# Fitting a nanobody to a Sigma-70-like protein

How does a binder cover exposed leucines and valines when glutamates, histidines and an arginine lie among them? Burying hydrocarbon is favorable, but polar groups stripped of water need new partners. This is the problem posed by a mostly helical site on a Sigma-70-like protein from Lentzea.

Target sequence: MSSSTLPGSWPLVVLTDEQHEVLRLRVVHGLSAEQAALVLGSTPAEVRLVQHQALEALRAVITGSWPLPP

Starting nanobody: EVQLLESGGGEVQPGGSLRLSCAASGFTVSDARMSWYRQAPGKQREWVSTISPDGEILYAESVKGRFTISRDNAKNTLYLQMSSLRAEDTAVYYCAKAEPRSESDPPGRPGSFYWGQGTLVTVKP

Predicted complex (target, then binder):
């Protein structure tokens, strides 16, 4: 962990627009996966998968597992 | 061919009411997953409400109890009845139709939306 990362801007860079939208519906609006799927035209399984991937990406950044630039 | 045309926006005092309309063509409103979104200046577009073909209705918590989504199949029109309006409700409101998800869409991808042009709602301070 030799490099520092500016708080607040780094997690947004690692998420896709799809991941951001799923997190907004699930976390900001408190929708269930079924409800978020209803809004998005998707399936609950797909919503849960995208949410899991988004949280894993954020967790990797927070724990310092993010690869350093070459 | 899908077209969405919003109307009904305007200026209103706090506590006031407006009804937004979205005239649809190229599809039947009651067969589609229809939503309202809004975008305040300098902010990202925010989900407001959805009605499904089966009639299930969802609202963002910030508008629950004040806004009502509905549709009129005879006029092929989606509505948003807004009451008890607040300054934070000021935004351009968009009608949106979800495209059905296709087999070619990657897992977890939200379907595309068709968007209207938007109608401005201003709640005066």
């Amino acid at each position: 962990m030799s490099s520092s990362t500016l708080p607040g801007s780094w997690p947004l860079v690692v998420l896709t627009d799809e991941q951001h939208e799923v997190l907004r519906l699930r976390v900001v609006h408190g929708l269930s996966a079924e409800q978020a799927a209803l809004v998005l035209g998707s399936t609950p399984a797909e919503v849960r998968l995208v949410q899991h991937q988004a949280l894993e990406a954020l967790r990797a950044v927070i724990t310092g597992s993010w690869p350093l630039p070459p | 061919e899908v077209q969405l045309l919003e109307s009904g926006g305007g200026e209103v005092q706090p506590g006031g009411s407006l009804r937004l309309s979205c005239a649809a063509s190229g599809f039947t409103v009651s067969d589609a997953r229809m939503s309202w979104y809004r975008q305040a200046p300098g902010k990202q577009r925010e989900w407001v409400s959805t009605i499904s073909p089966d009639g299930e209705i969802l609202y963002a918590e910030s508008v629950k109890g004040r806004f009502t989504i509905s549709r009129d199949n005879a006029k092929n029109t989606l509505y948003l009845q807004m009451s008890s309006l607040r300054a934070e409700d000021t935004a351009v409101y968009y009608c949106a139709k979800a495209e059905p998800r296709s087999e070619s869409d990657p897992p977890g991808r939200p379907g595309s939306f068709y968007w209207g042009q938007g109608t401005l709602v201003t709640v005066k301070p």

Residues are numbered sequentially along each chain, without an antibody numbering scheme. All structures and changes in binding here are computed predictions, and none has been checked by experiment.

At the start, the binder's framework Trp47 lies against target Leu25, His29, Leu31 and Val39. Its CDR1 and CDR2 loops gather around target Leu38, while CDR3 reaches Glu18, Leu40 and Glu46. Each variant is compared with the template, meaning the best design so far.

## Arg33→Leu and Gly111→Ile

Binder Arg33, in CDR1, rests on target Leu38 and hydrogen-bonds to its backbone, while Gly111, in CDR3, grazes target Leu40. What if both become hydrophobic?

The variant ranks lower, and the template stays. No reliable pose emerges, and the effects of the two mutations cannot be separated.

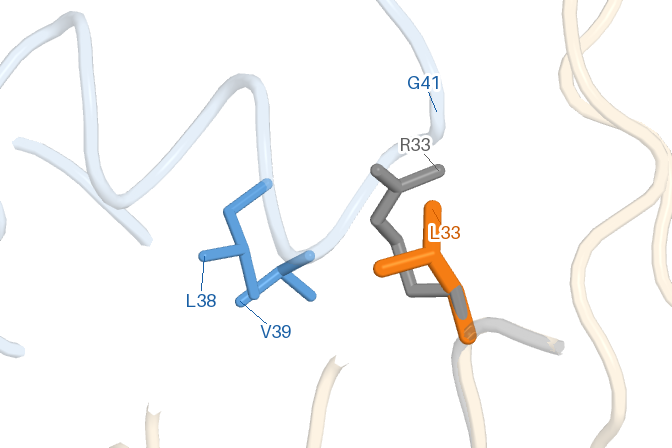
Arg33→Leu, overlaid on the template's pose near target Leu38, Val39 and Gly41, with the old side chain gray, the new one orange and target residues blue. The close-ups each come from a single predicted structure, whose polar contacts are dashed; only those that persist from model to model count as bonds in the text.

## Arg33→Met

Can flexible methionine, introduced alone, replace the binder's arginine against target Leu38?

Predicted affinity falls. The binding geometry is uncertain, so contacts offer no explanation, although methionine's side chain cannot donate the hydrogen bond that arginine does.

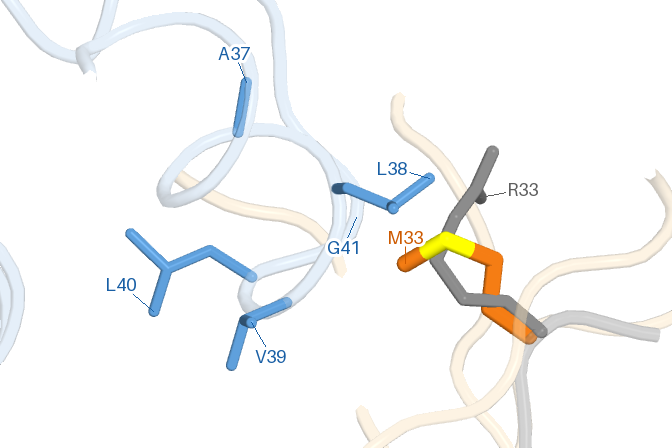
Arg33→Met beside target residues Ala37 through Gly41.

## Ser52→Ile

Ser52, in the binder's CDR2, also touches target Leu38. Is isoleucine a better neighbor for that leucine?

The variant probably ranks lower and is set aside. It cannot be placed on the target with confidence, so crowding by the branched side chain is only a possible cause.

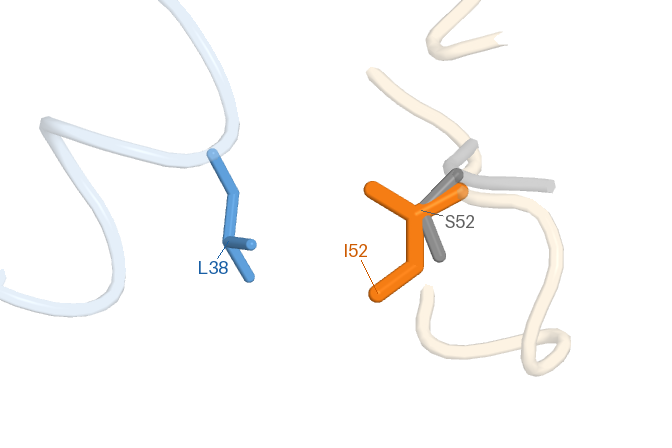
Ser52→Ile beside target Leu38.

## Arg33→Ile

How does isoleucine fare in place of binder Arg33, with its packing and hydrogen bond at target Leu38?

It ranks higher, and this variant becomes the template. Ile33 keeps the packing without the bond. Binder Thr50 leaves Leu38, while the backbones of binder Glu61 and Gly108 gain hydrogen bonds to target His29 and Glu46, respectively. The compact side chain may let the whole nanobody settle differently.

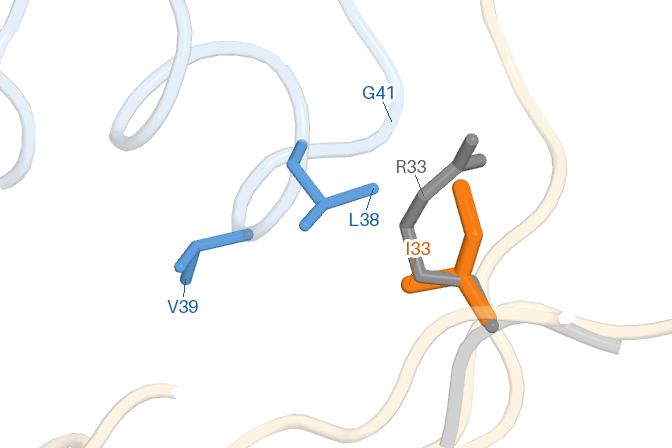
Arg33→Ile with target Leu38, Val39 and Gly41.

## Phe113→Val

In CDR3, binder Phe113 lies against target Leu40. Will a smaller hydrophobic residue serve?

The mutation is expected to reduce affinity. Val113 makes no lasting contact with the target, presumably because it lacks the ring's reach.

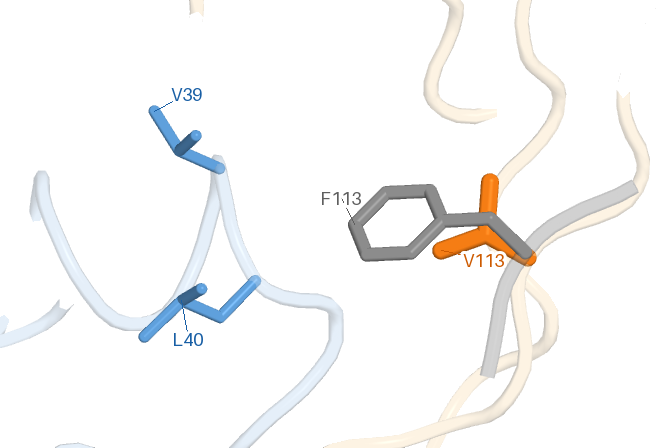
Phe113→Val with target Val39 and Leu40.

## Ile33→Trp

The template's Ile33 sits on target Leu38. What does a broad aromatic surface do there?

Predicted affinity falls sharply. No dependable pose is found, but the rigid indole may be too bulky for this part of the interface.

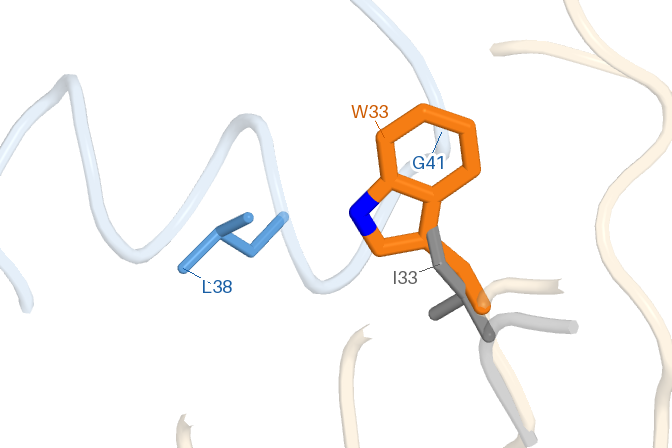
Ile33→Trp with target Leu38 and Gly41.

## Pro110→Leu

Pro110, in the template's CDR3, contacts target Glu18. What follows when its ring gives way to leucine?

Predicted affinity rises, and Leu110 is carried forward. It retains the Glu18 contact and also meets target Leu40 and Val50. The likely benefit is that a longer side chain buries hydrophobic surface that proline covers poorly.

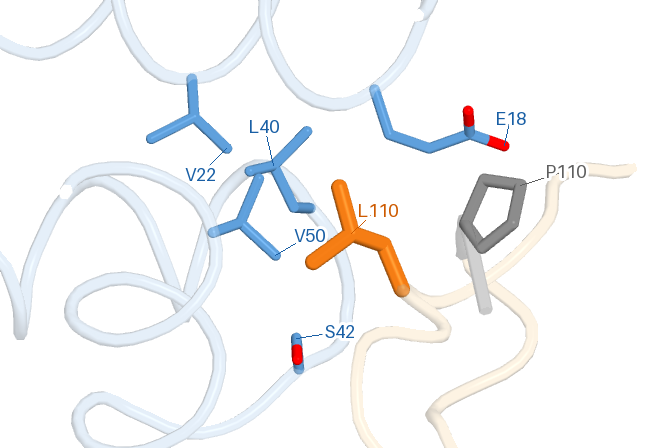
Pro110→Leu among target Glu18, Val22, Leu40, Ser42 and Val50.

## Ala98→Ile

Binder Ala98, early in CDR3, has no steady partner on the target. Does enlarging it matter?

The ranking is about the same, so alanine stays. Ile98 brushes target Val39, Leu40 and Gly41, but binder Leu110 and Phe113 lose their packing against Leu40. Gains and losses may cancel.

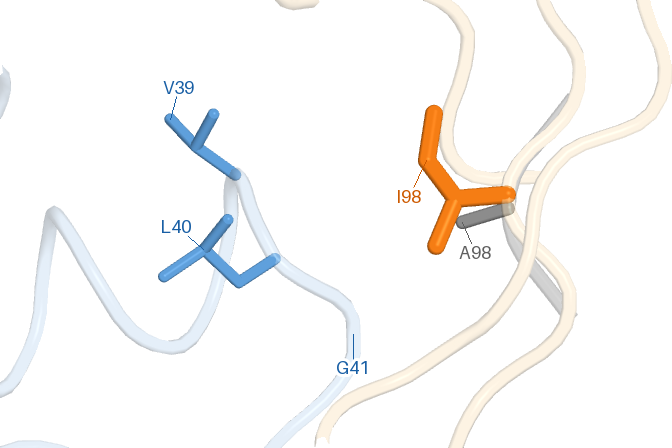
Ala98→Ile with target Val39, Leu40 and Gly41.

## Pro107→His

Binder Pro107, in CDR3, only skims target Glu46. How does a polar histidine compare?

It is inferior by the score. His107 finds no stable contact. Binder Arg109 gains contacts with target Ser42, Glu46 and Leu49, but binder Arg101 leaves Ser42 and Gly108 loses its hydrogen bond to Glu46. Proline restricts the backbone, so it may be holding the loop in a useful shape.

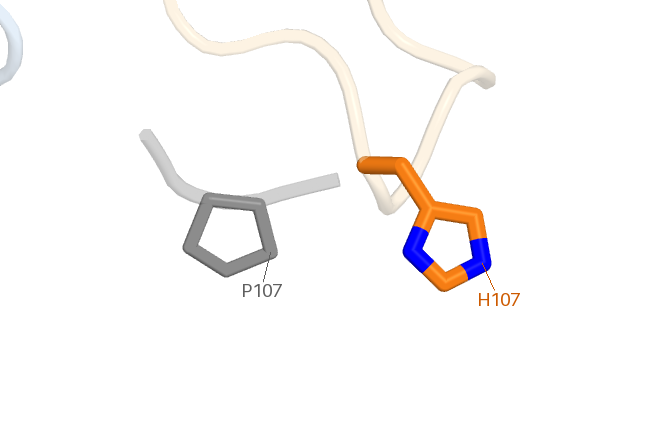
Pro107→His, with the template overlaid on the variant's pose and no target residue near enough to draw.

## Arg109→Lys

The template's Arg109, in CDR3, lightly touches target Ser42 and Glu46. Does it matter which side chain carries its positive charge?

Predicted affinity is essentially unchanged, and arginine remains. Lys109 grazes target Glu18 and Glu46, and binder Leu110 gains contact with Ser42. Such loose contacts seem to accept either cation.

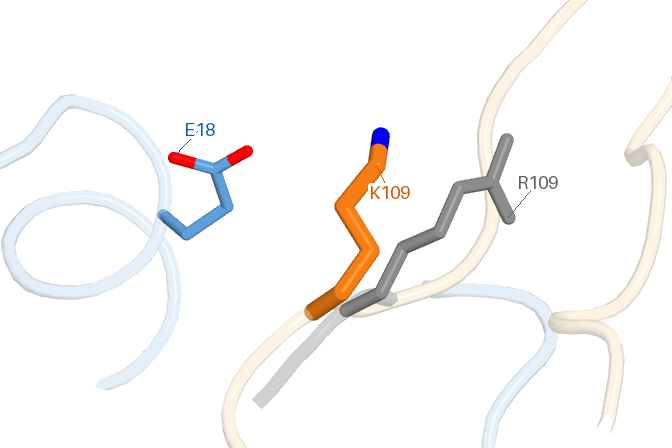
Arg109→Lys with target Glu18.

## Phe113→Val alongside Leu110

Binder Phe113 now shares target Leu40 with Leu110. Can valine replace it in this setting?

Again the variant ranks lower. Val113 loses hold of the target, the backbone hydrogen bond between binder Gly111 and target Leu40 disappears, and binder Ala60 and Glu61 part from target His29. The ring may support the fit well beyond its own contact.

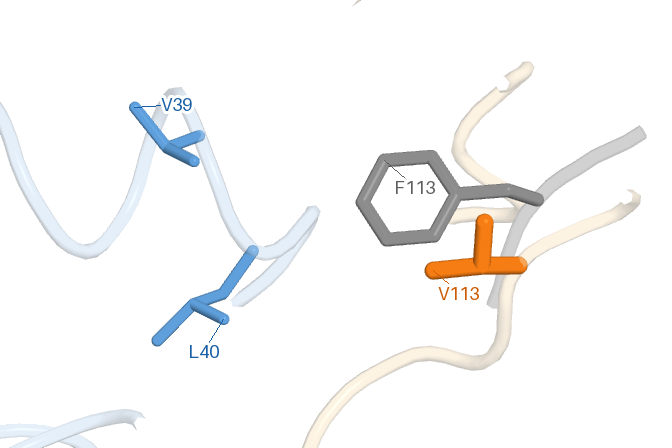
Phe113→Val in the Leu110 template, with target Val39 and Leu40.

## Arg101→Tyr

Binder Arg101, in CDR3, forms a backbone-to-backbone hydrogen bond with target Gly41 and lies along Ser42 and Glu46. What happens with tyrosine?

Predicted affinity falls, although Tyr101 keeps all these contacts. They therefore do not explain the result, but losing a positive charge near Glu46 might.

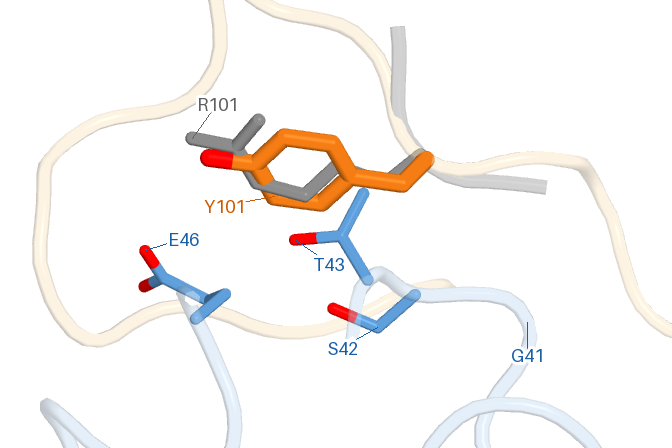
Arg101→Tyr with target Gly41, Ser42, Thr43 and Glu46.

## Glu56→Gln

Binder Glu56, in CDR2, leans on target Leu38. What is the effect of removing its charge?

The variant ranks about level with the template and is not kept. Gln56 still meets Leu38, though binder Ala60 and Glu61 lose target His29. The similar shapes of the two side chains probably count for more here than charge.

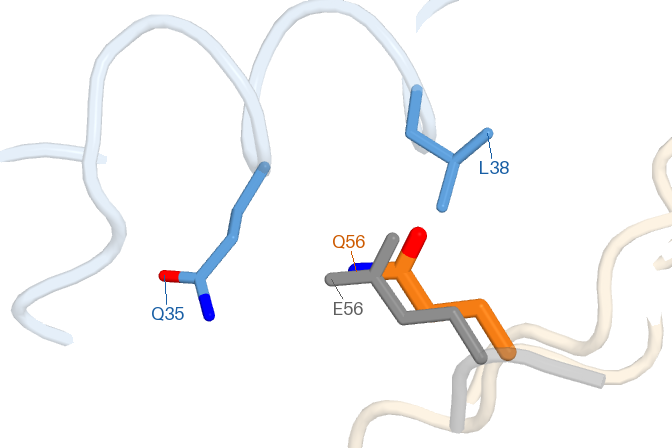
Glu56→Gln with target Gln35 and Leu38.

## Arg101→Lys

Can lysine take over from binder Arg101 beside target Gly41, Ser42 and Glu46?

Expected affinity hardly moves, and the template stands. Lys101 keeps the Gly41 backbone bond and the Glu46 contact while giving up Ser42. Taken with tyrosine, this suggests that positive charge matters more than touching the serine.

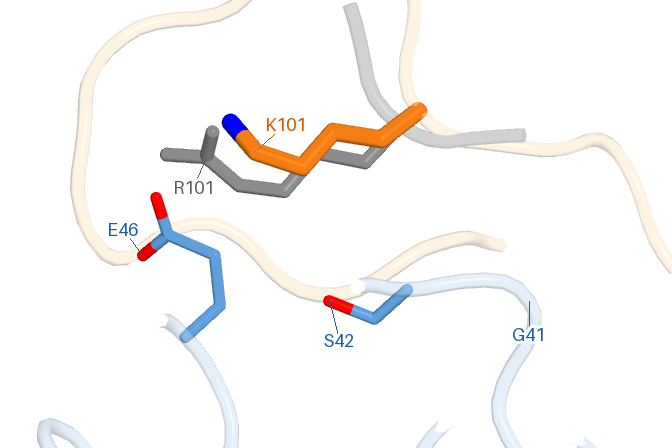
Arg101→Lys with target Gly41, Ser42 and Glu46.

## Ser52→Glu

Binder Ser52 touches target Leu38, as nearby Glu56 does. Does glutamate suit this position too?

The variant ranks far lower and yields no trustworthy pose. A longer side chain may not fit, and burying a carboxylate against leucine would carry a steep cost in lost hydration.

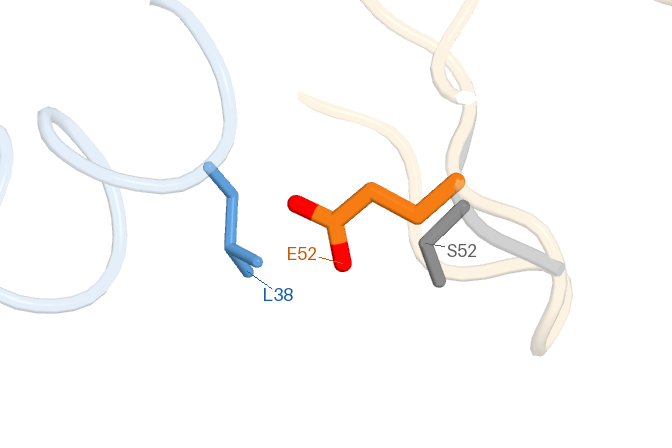
Ser52→Glu beside target Leu38.

## Arg101→Met and Phe113→Tyr

Binder Arg101 contacts target Gly41, Ser42 and Glu46, and binder Phe113 covers Leu40. What if the first loses its charge while the second gains a hydroxyl?

Together the mutations are expected to reduce affinity. Met101 keeps Gly41 and Ser42 but loses Glu46, while Tyr113 trades Leu40 packing for a hydrogen bond to the backbone of target Val39. Either mutation, or both, could be responsible.

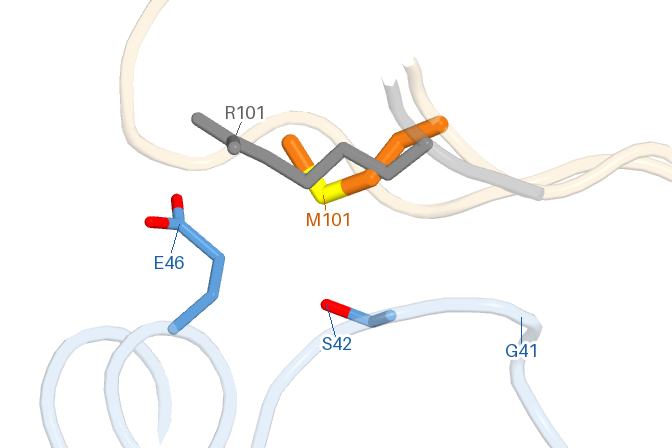
Arg101→Met with target Gly41, Ser42 and Glu46.

## Ile33→Arg and Ala98→Val

Binder Ile33 rests on target Leu38, while Ala98 still lacks a steady contact. What comes of restoring arginine at the first and placing valine at the second?

The pair is superior by the score, and both enter the template. Arg33 hydrogen-bonds to the Leu38 backbone, and Val98 lightly touches target Val39, Leu40 and Gly41. Binder Thr50 and Leu58 close onto Leu38, while contacts with target His20 and His29 are lost. Valine may fill space without disturbing the Leu40 packing as Ile98 does, but neither mutation is tested alone on this template, so neither can take the credit.

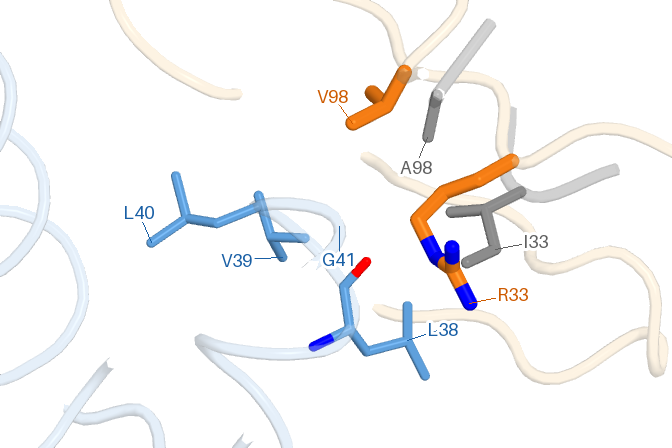
Ile33→Arg and Ala98→Val with target Leu38, Val39, Leu40 and Gly41.

## Ser52→Tyr

Binder Ser52 still contacts target Leu38. How does tyrosine, with its hydroxyl on a ring, compare?

Predicted affinity falls steeply. Tyr52 touches Leu38, but binder Thr50 loses target Leu38 and Val39, and binder Glu56 also loses Leu38. Contacts with target His20 and His29 return without making up the difference. The ring probably pushes its CDR2 neighbors away from the target.

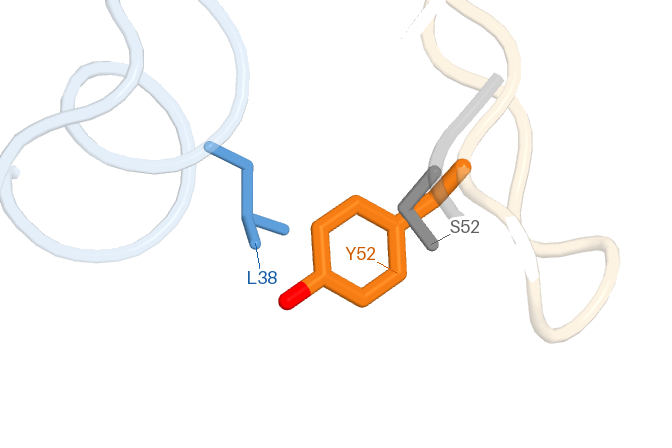
Ser52→Tyr beside target Leu38.

## What this target wants from a binder

The best design overall carries Ala98→Val and Pro110→Leu, with arginine at position 33 as at the start. It ranks far higher than the starting nanobody, and its interface is predicted with moderate confidence.

Final sequence: EVQLLESGGGEVQPGGSLRLSCAASGFTVSDARMSWYRQAPGKQREWVSTISPDGEILYAESVKGRFTISRDNAKNTLYLQMSSLRAEDTAVYYCAKVEPRSESDPPGRLGSFYWGQGTLVTVKP

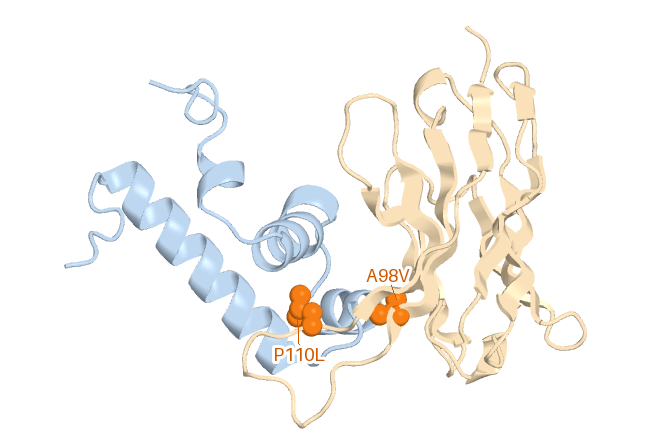
The final complex, with the target pale blue, the binder pale orange and side chains that differ from the start as orange spheres.

The predictions favor a binder that surrounds the target's Leu38 to Gly41 stretch, covering its side chains and pairing with its backbone. Binder Thr50, Ser52, Glu56 and Leu58 enclose Leu38, while binder Arg33, Gly111 and Arg101 hydrogen-bond to the backbones of Leu38, Leu40 and Gly41, respectively. In the framework, Trp47 covers the neighboring hydrophobic patch and Gln44 bonds to target Arg24.

In CDR3, they favor hydrophobic groups long enough to reach target Leu40, namely leucine at 110 and phenylalanine at 113, along with proline at 107 and a positive charge at 101 near target Glu46. Binder position 33 does well with isoleucine, or with arginine alongside Val98. Lysine at 101 or 109 and glutamine at 56 are tolerated.

The predictions disfavor methionine and especially tryptophan at 33, histidine at 107, valine at 113 and tyrosine at 101. At position 52 they favor keeping the small serine, since isoleucine probably ranks lower and glutamate and tyrosine rank far lower.